Researcher: The surface this nanobody covers on its target, a bacterial glutaredoxin, spans a strand, neighbouring helices and a tryptophan-bearing loop, mixing hydrophobic side chains with glutamates.

The target sequence is: MSTTHEKIDQIVKGHPVVLFMKGTAQFPMCGFSGRAIQILKACGVDKPHTVNVLEDDEIRQGIKDYANWPTIPQLYVKGEFIGGSDIMMEMYQSGELQPLLAA

The starting nanobody is: QVQLVETGGGLVQAGGSLRLSCVASGGTSDIKIIGWFRQAPGKERDFVAGIIVIRGRTYYQDSVKGRFTISRDNAKNTVYLQMNSLKPEDTAVYYCKALVFDGDPVPGFEYVWGRGTLVTVSS

Predicted starting complex, target first:
């Protein structure tokens, strides 16, 4: 496990809800990242722990390998990778995401 | 290809219990999340309960908490839904759904549905 993977592992296990995104919750830099933040707010998660991958190229590349998932955003709940923006939207619309975030 | 088969549906009186089974076959090591949805007459398909396969964490729709329990037998590739204290409003076709993650050669998610099993709760 690389040092970057160790950092990512500590982040995702250290907070109940973690979103790797482009930009910040207040100022998303990508429509997909903005959608992900809006979905979390709609599920009652107003202040998720966000990681702005635009500020750290090692994290940006490492997170893609960590989950074996090529795109940003990436949602983690209690240390488990859940998916990106499209999966979050589907799970929100089906009523599945809210209970998963609360559990 | 992952395939899901539900069993255990039937007619039961209000207050009674049923246990549904969902047997998974095919590339079951790729299943990331598996759970139960239901569709009542004239309604959309709604989430009931789910389990995240690797660590077994469960989560539930509020209306079934305390009455329904989802569990998994890894050896049998089977997910159960134990339904207690059943109410007429629990009447629905119950579907098993799997979220399948395949990382080779291109990462992707796929949803797989079972054919459903009918649960009727009489008053």

Modeller: Every structure and outcome here is a computed prediction, with no experimental check. Numbering runs sequentially along each chain, without an antibody scheme. Each variant is built on the running best and compared with it, beginning with the starting design.

Researcher: What does p.Gly108Ser do in CDR3?

Modeller: Predicted affinity decreases sharply. Binder Gly108 only grazes target Trp69, and the serine variant has no reliable placement on the target. So faint a contact does not explain the loss.

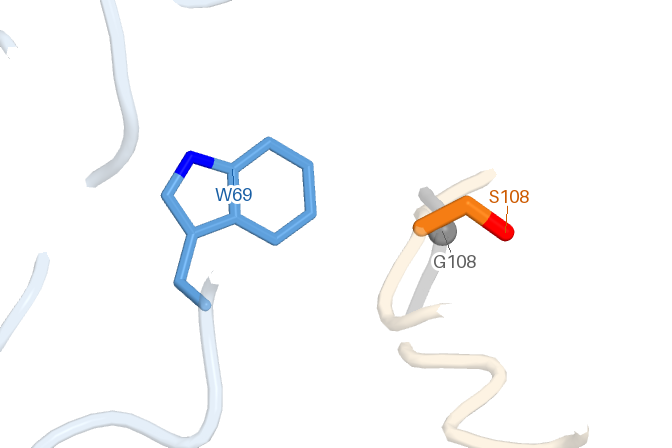
Substitution p.Gly108Ser overlaid on the earlier pose near target Trp69, with the old side chain gray, the new one orange and target residues blue. These views use one predicted model apiece and draw its polar contacts as dashes; only those that persist from model to model count as bonds in the text.

Researcher: How about p.Arg55Ser and p.Arg57Thr in CDR2, with p.Gly103Arg and p.Tyr111Asp in CDR3?

Modeller: This variant greatly underperforms in silico, and its pose is uncertain. Originally, binder Arg55 and Arg57 meet target Glu80, Gly103 brushes target Asn68, and Tyr111 hydrogen-bonds to target Glu90. Aspartate might repel that glutamate, but the four effects cannot be separated.

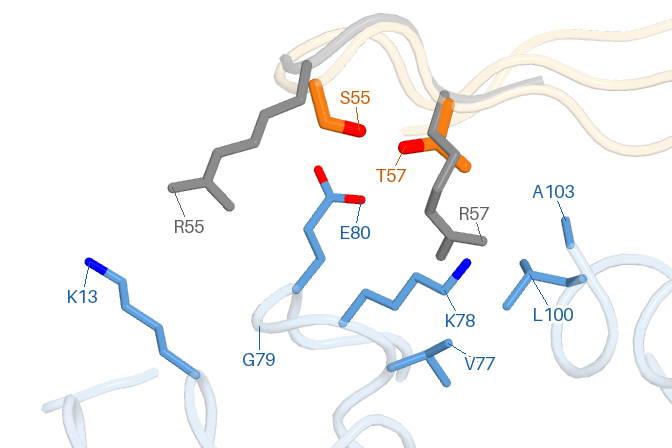
Substitutions p.Arg57Thr and p.Arg55Ser overlaid on the earlier pose, with target Lys13, Lys78, Glu80 and Leu100.

Researcher: And p.Ile52Leu in CDR2?

Modeller: It is expected to reduce affinity greatly. Binder Ile52 rests against target Glu80 and Leu100, while leucine yields no dependable pose. Moving the side chain's branch point may disturb packing in this particular background.

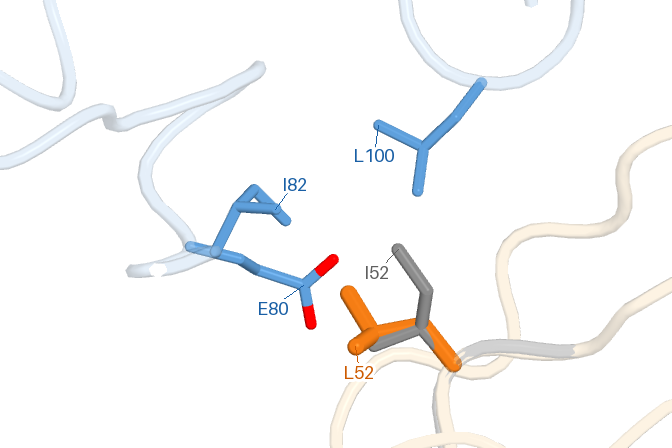
Substitution p.Ile52Leu overlaid on the earlier pose, with target Glu80, Ile82 and Leu100.

Researcher: What about p.Ile33Leu in CDR1, together with p.Arg55Lys and p.Tyr111Trp?

Modeller: There is a large decrease in predicted affinity. Binder Ile33 skims target Met91, Arg55 lies against target Glu80, and Tyr111 engages target Ile87 and Glu90. Each replacement keeps its chemical class, yet no clear pose emerges, and no single substitution can be blamed.

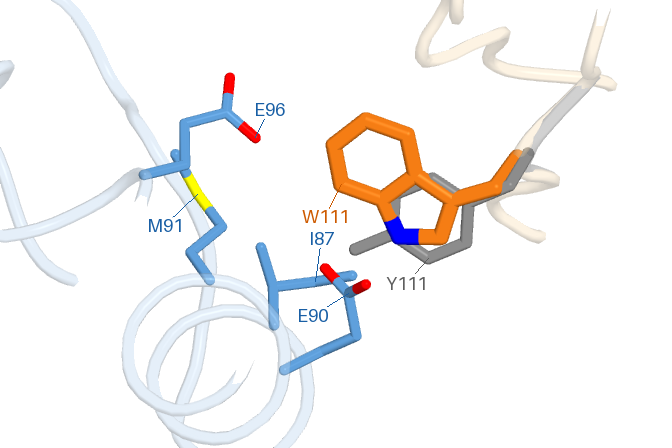
Substitution p.Tyr111Trp overlaid on the earlier pose, with target Ile87, Glu90, Met91 and Glu96.

Researcher: How does p.Tyr59Trp fare in CDR2?

Modeller: It underperforms in silico by a wide margin. Binder Tyr59 hydrogen-bonds to target Glu96 and sits against target Pro99 and Leu100. The variant cannot be placed reliably, perhaps because tryptophan is bulkier and lacks the hydroxyl.

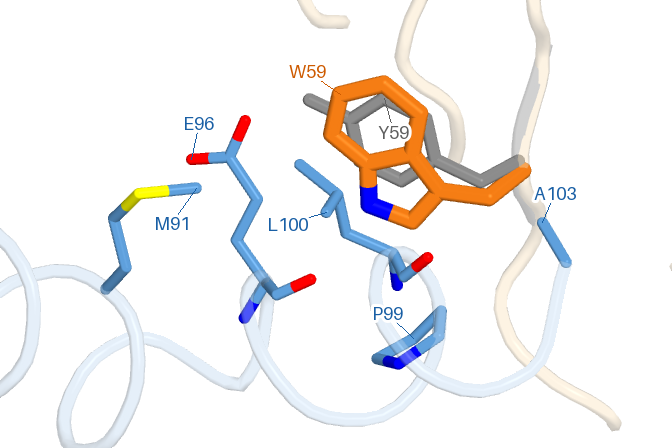
Substitution p.Tyr59Trp overlaid on the earlier pose, with target Met91, Glu96, Pro99 and Leu100.

Researcher: Suppose p.Tyr59Trp comes with p.Ile52Val and, in CDR3, p.Phe109Trp?

Modeller: Predicted affinity again decreases steeply, with no settled pose. Valine shortens a side chain touching target Glu80 and Leu100, while binder Phe109, nestled against target Trp69, Phe81 and Ile87, grows larger. Since p.Tyr59Trp is costly alone, this shows only that its companions do not rescue it.

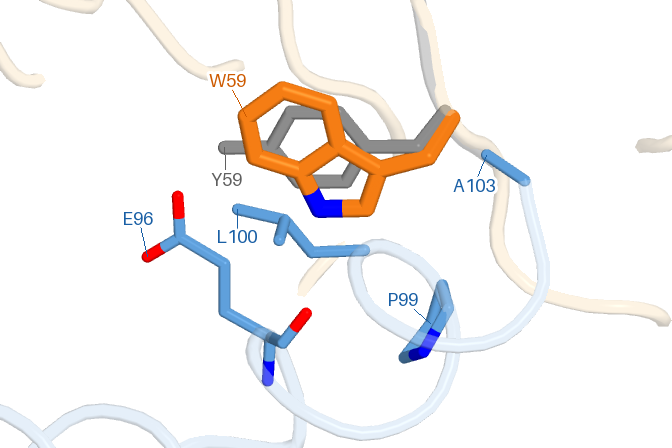
Substitution p.Tyr59Trp from this combination overlaid on the earlier pose, with target Glu96, Pro99 and Leu100.

Researcher: What happens with p.Tyr59Leu?

Modeller: Leucine is also expected to reduce affinity severely, and the pose is unresolved. It stays hydrophobic but cannot make tyrosine's hydrogen bond to target Glu96. With larger and smaller replacements both disfavoured, the site seems to suit tyrosine's shape.

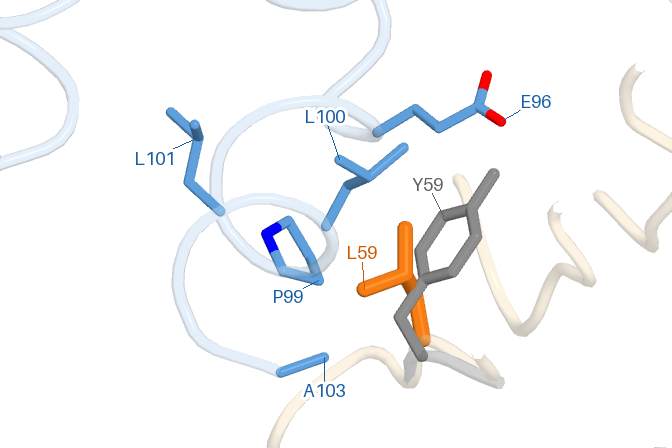
Substitution p.Tyr59Leu overlaid on the earlier pose, with target Glu96, Pro99 and Leu100.

Researcher: And p.Arg57Ile?

Modeller: It outperforms the starting design in silico and becomes the running best. Binder Arg57 forms a salt bridge with target Glu80 and a hydrogen bond to the backbone of target Leu100, but lies against the similarly charged target Lys78. Isoleucine keeps only the packing with that lysine. Relieving repulsion while retaining hydrophobic contact plausibly outweighs the lost polar bonds.

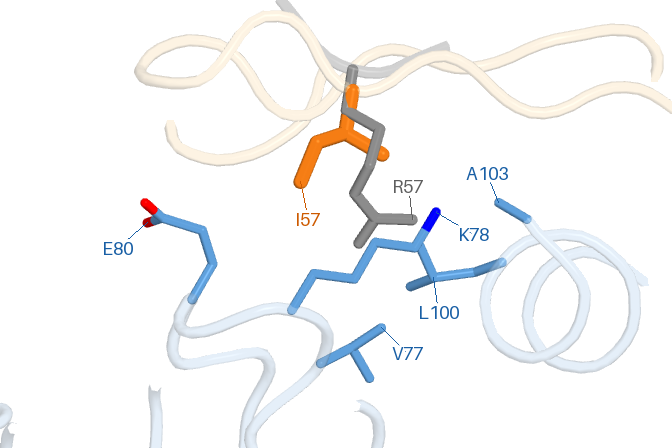
Substitution p.Arg57Ile, with target Lys78, Glu80 and Leu100.

Researcher: From there, what of p.Ile33Leu, p.Arg55Ser, p.Ile57Thr and p.Tyr111Asp?

Modeller: Predicted affinity decreases greatly, and no trustworthy pose remains. In the running best, binder Ile33 grazes target Met91, Arg55 pairs with target Glu80, Ile57 meets target Lys78, and Tyr111 bonds to target Glu90. Aspartate near that last glutamate is again a suspect, though it is not isolated.

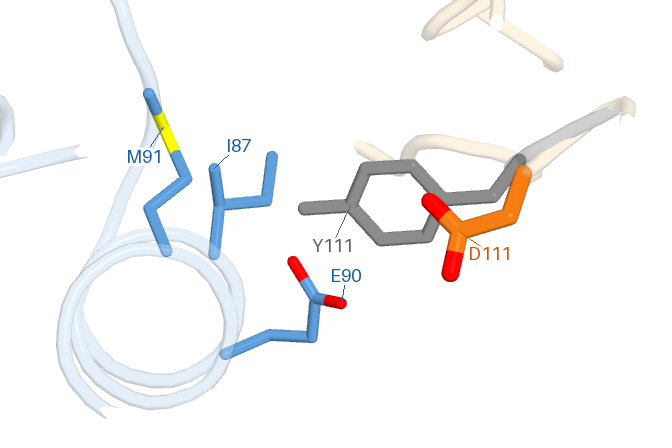
Substitution p.Tyr111Asp overlaid on the earlier pose, with target Ile87, Glu90 and Met91.

Researcher: What does p.Phe109Ala do?

Modeller: The variant heavily underperforms in silico. Binder Phe109 covers target Trp69 and Ile87, and with alanine the complex has no convincing arrangement. A methyl group probably cannot fill the hydrophobic space the ring occupies.

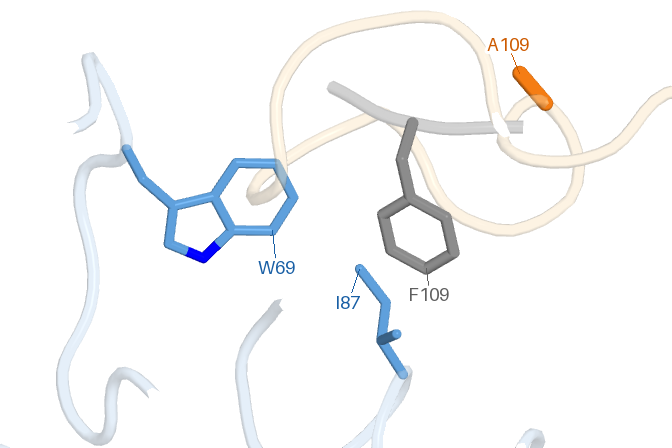
Substitution p.Phe109Ala overlaid on the earlier pose, with target Trp69 and Ile87.

Researcher: How about p.Ile52Leu and p.Ile54Arg in CDR2, plus p.Gly103Arg?

Modeller: Together they are expected to enhance affinity, and all three carry forward. Binder Leu52 keeps the contacts with target Glu80 and Leu100 and adds target Ile82. Binder Arg103, where glycine has no lasting contact, hydrogen-bonds to the backbone of target Ala67 and Asn68. Binder position 54 only brushes target Glu80 either way. Elsewhere, binder Ile33 gains packing with target Met91, and binder Pro107 loses it with target Asn68.

Because p.Ile52Leu alone is strongly disfavoured in the starting design, its effect appears to depend on the surrounding sequence.

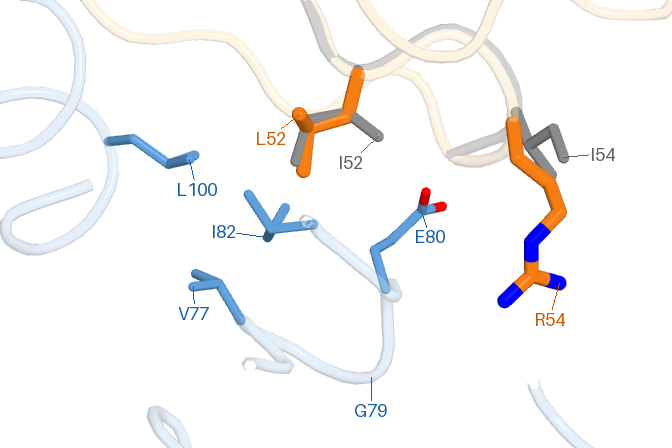
Substitutions p.Ile52Leu and p.Ile54Arg, with target Glu80, Ile82 and Leu100.

Researcher: And p.Leu99Arg in CDR3?

Modeller: Predicted affinity decreases, so it is not kept. Arginine trades leucine's contact with target Ile87 for salt bridges to target Glu90 and Glu96 and packing against target Met91. Meanwhile, binder Lys97 loses its bridge to target Glu96, and binder Phe101 leaves target Phe81 and Ile87. Those losses may cancel the new bridges' benefit here.

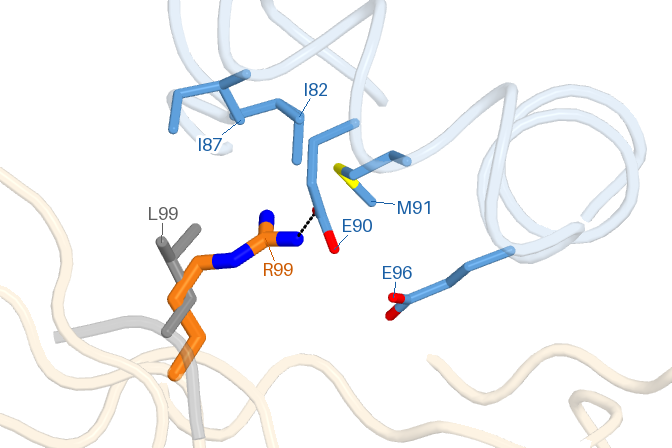
Substitution p.Leu99Arg, with target Ile87, Glu90, Met91 and Glu96.

Researcher: What does p.Arg55Ser do by itself?

Modeller: Predicted affinity increases, giving a new running best. Binder Arg55 forms a salt bridge with target Glu80 and bonds to the backbone of target Lys78, but sits near the positive target Lys13. Serine gives those up, keeps the backbone hydrogen bond to target Glu80 and adds one from its side chain. As at binder position 57, shedding a charge beside a lysine may help.

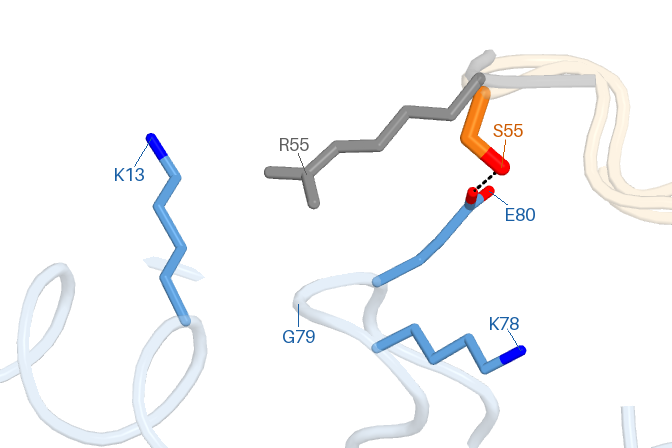
Substitution p.Arg55Ser, with target Lys13, Lys78, Gly79 and Glu80.

Researcher: What about p.Ile33Asn with three CDR3 substitutions, p.Leu99Arg, p.Val100Leu and p.Phe101Leu?

Modeller: This variant outperforms the running best in silico, and all four are kept. Binder Asn33 exchanges packing with target Met91 for a hydrogen bond to target Glu96. Binder Arg99 again replaces a contact with target Ile87 by reaching target Glu90, Glu96 and Met91. Binder Leu101 keeps target Trp69 but loses target Phe81 and Ile87, while binder position 100 makes no persistent contact before or after.

Binder Pro107 and Phe109 gain packing, whereas binder Tyr59 loses some and Tyr111 loses its hydrogen bond. The accompanying substitutions may accommodate the arginine, but none earns individual credit.

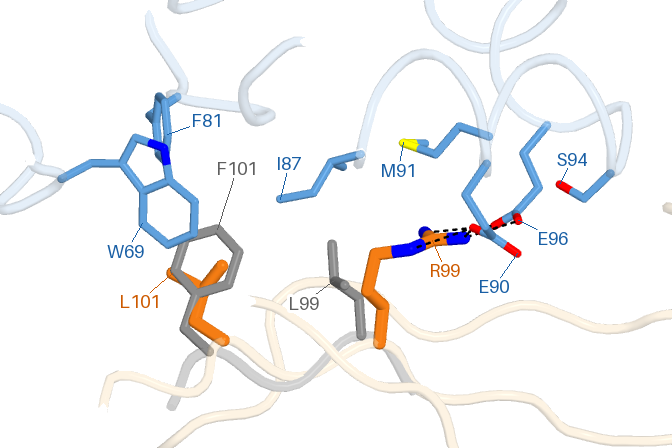
Substitutions p.Phe101Leu and p.Leu99Arg, with target Trp69, Phe81, Ile87, Glu90 and Glu96.

Researcher: How does p.Arg99Val fare in that background?

Modeller: It is expected to reduce affinity sharply. Valine makes no stable target contact, so both salt bridges and the packing with target Met91 disappear. The pose shifts, and binder Lys32 loses its hydrogen bond to the backbone of target Phe81. Arginine's reach and charge now appear to anchor the interface.

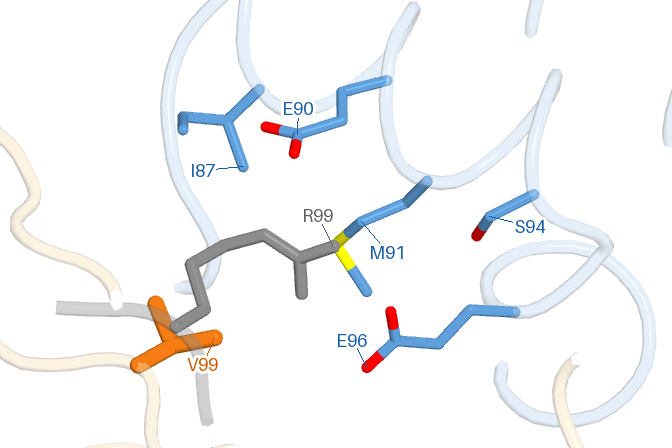
Substitution p.Arg99Val, with target Glu90, Met91 and Glu96.

Researcher: And p.Arg54Lys?

Modeller: Predicted affinity is essentially unchanged, and the binder keeps Arg54. Both side chains are positive and merely skim target Glu80, which probably leaves little to distinguish them.

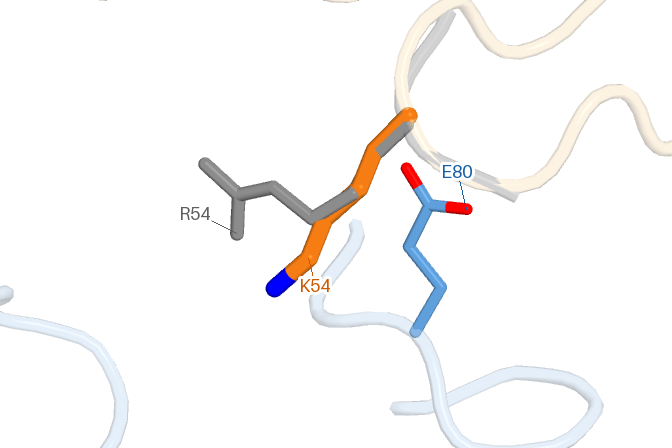
Substitution p.Arg54Lys, with target Glu80.

Researcher: What happens with p.Leu52Ile, p.Leu101Phe and p.Gly108Ser?

Modeller: The combination underperforms in silico. Binder Ile52 loses leucine's contact with target Ile82, Phe101 adds target Asn68, and Ser108 grazes target Trp69 as glycine does. Binder Arg54 and Arg99 gain polar contacts, but binder Lys32, Ser55 and Lys97 each lose one. The cost may be spread across the interface.

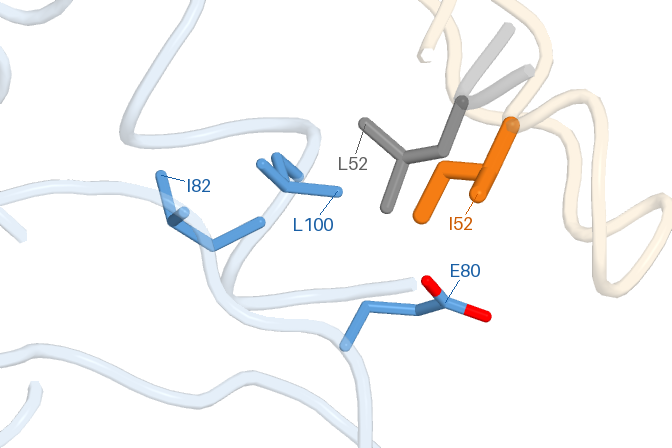
Substitution p.Leu52Ile, with target Glu80, Ile82 and Leu100.

Researcher: How about p.Leu52Glu, p.Ser55Val, p.Leu101Phe and p.Tyr111Arg?

Modeller: Predicted affinity decreases greatly, with no reliable pose. Glutamate puts a negative charge where leucine meets target Glu80, Ile82 and Leu100, and valine lacks the hydroxyl that bonds to target Glu80. Either could hurt, as could the other substitutions, which alter residues touching target Trp69 and Glu90.

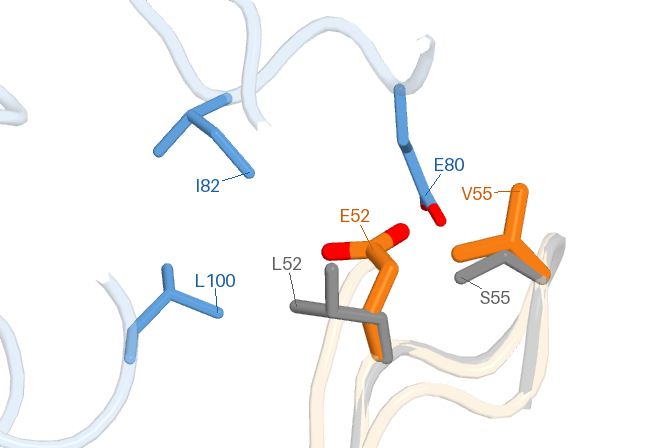
Substitutions p.Leu52Glu and p.Ser55Val overlaid on the earlier pose, with target Glu80, Ile82 and Leu100.

Researcher: Which design is best overall?

Modeller: The one carrying p.Ile33Asn, p.Ile52Leu, p.Ile54Arg, p.Arg55Ser, p.Arg57Ile, p.Leu99Arg, p.Val100Leu, p.Phe101Leu and p.Gly103Arg. It far outperforms the starting design in silico, with a confidently predicted interface.

Its sequence is: QVQLVETGGGLVQAGGSLRLSCVASGGTSDIKNIGWFRQAPGKERDFVAGILVRSGITYYQDSVKGRFTISRDNAKNTVYLQMNSLKPEDTAVYYCKARLLDRDPVPGFEYVWGRGTLVTVSS

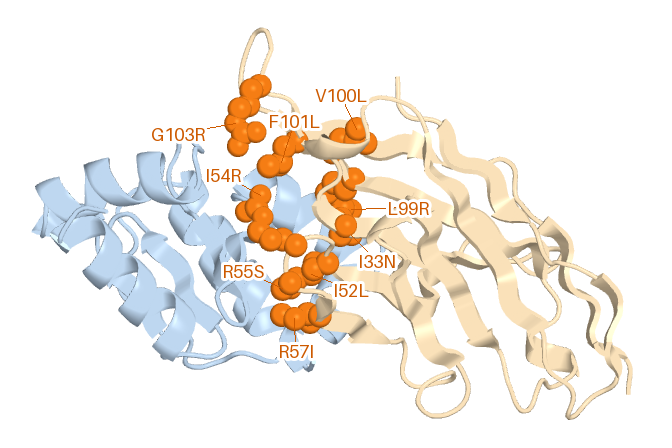
The whole final complex, with the target pale blue, the binder pale orange and side chains that differ from the start as orange spheres.

Researcher: What does this target want from a binder?

Modeller: At target Glu90 and Glu96, the predictions favour long positive side chains and a hydrogen-bond donor, supplied by binder Lys97, Arg99 and Asn33. That arginine is favoured only with its accompanying substitutions. Around target Glu80, where lysines lie close, they favour neutral binder residues: small, polar Ser55 and hydrophobic Ile57, with Leu52 reaching target Ile82 in a suitable background.

They also favour keeping binder Tyr59 against target Pro99 and Leu100, and binder Phe109 against target Ile87. Binder Leu101, Arg103 and Pro107 cover the loop around target Trp69, while binder Lys32 bonds to the strand's backbone and framework Phe37 and Phe47 pack around target Glu96, though their separate contributions are untested.

The predictions argue against arginine at binder positions 55 and 57, tryptophan or leucine at 59, and shrinking Arg99 or Phe109. Serine at binder position 108 also deserves caution, as do an acid at 52 and replacements for Tyr111, although those last two appear only in combinations.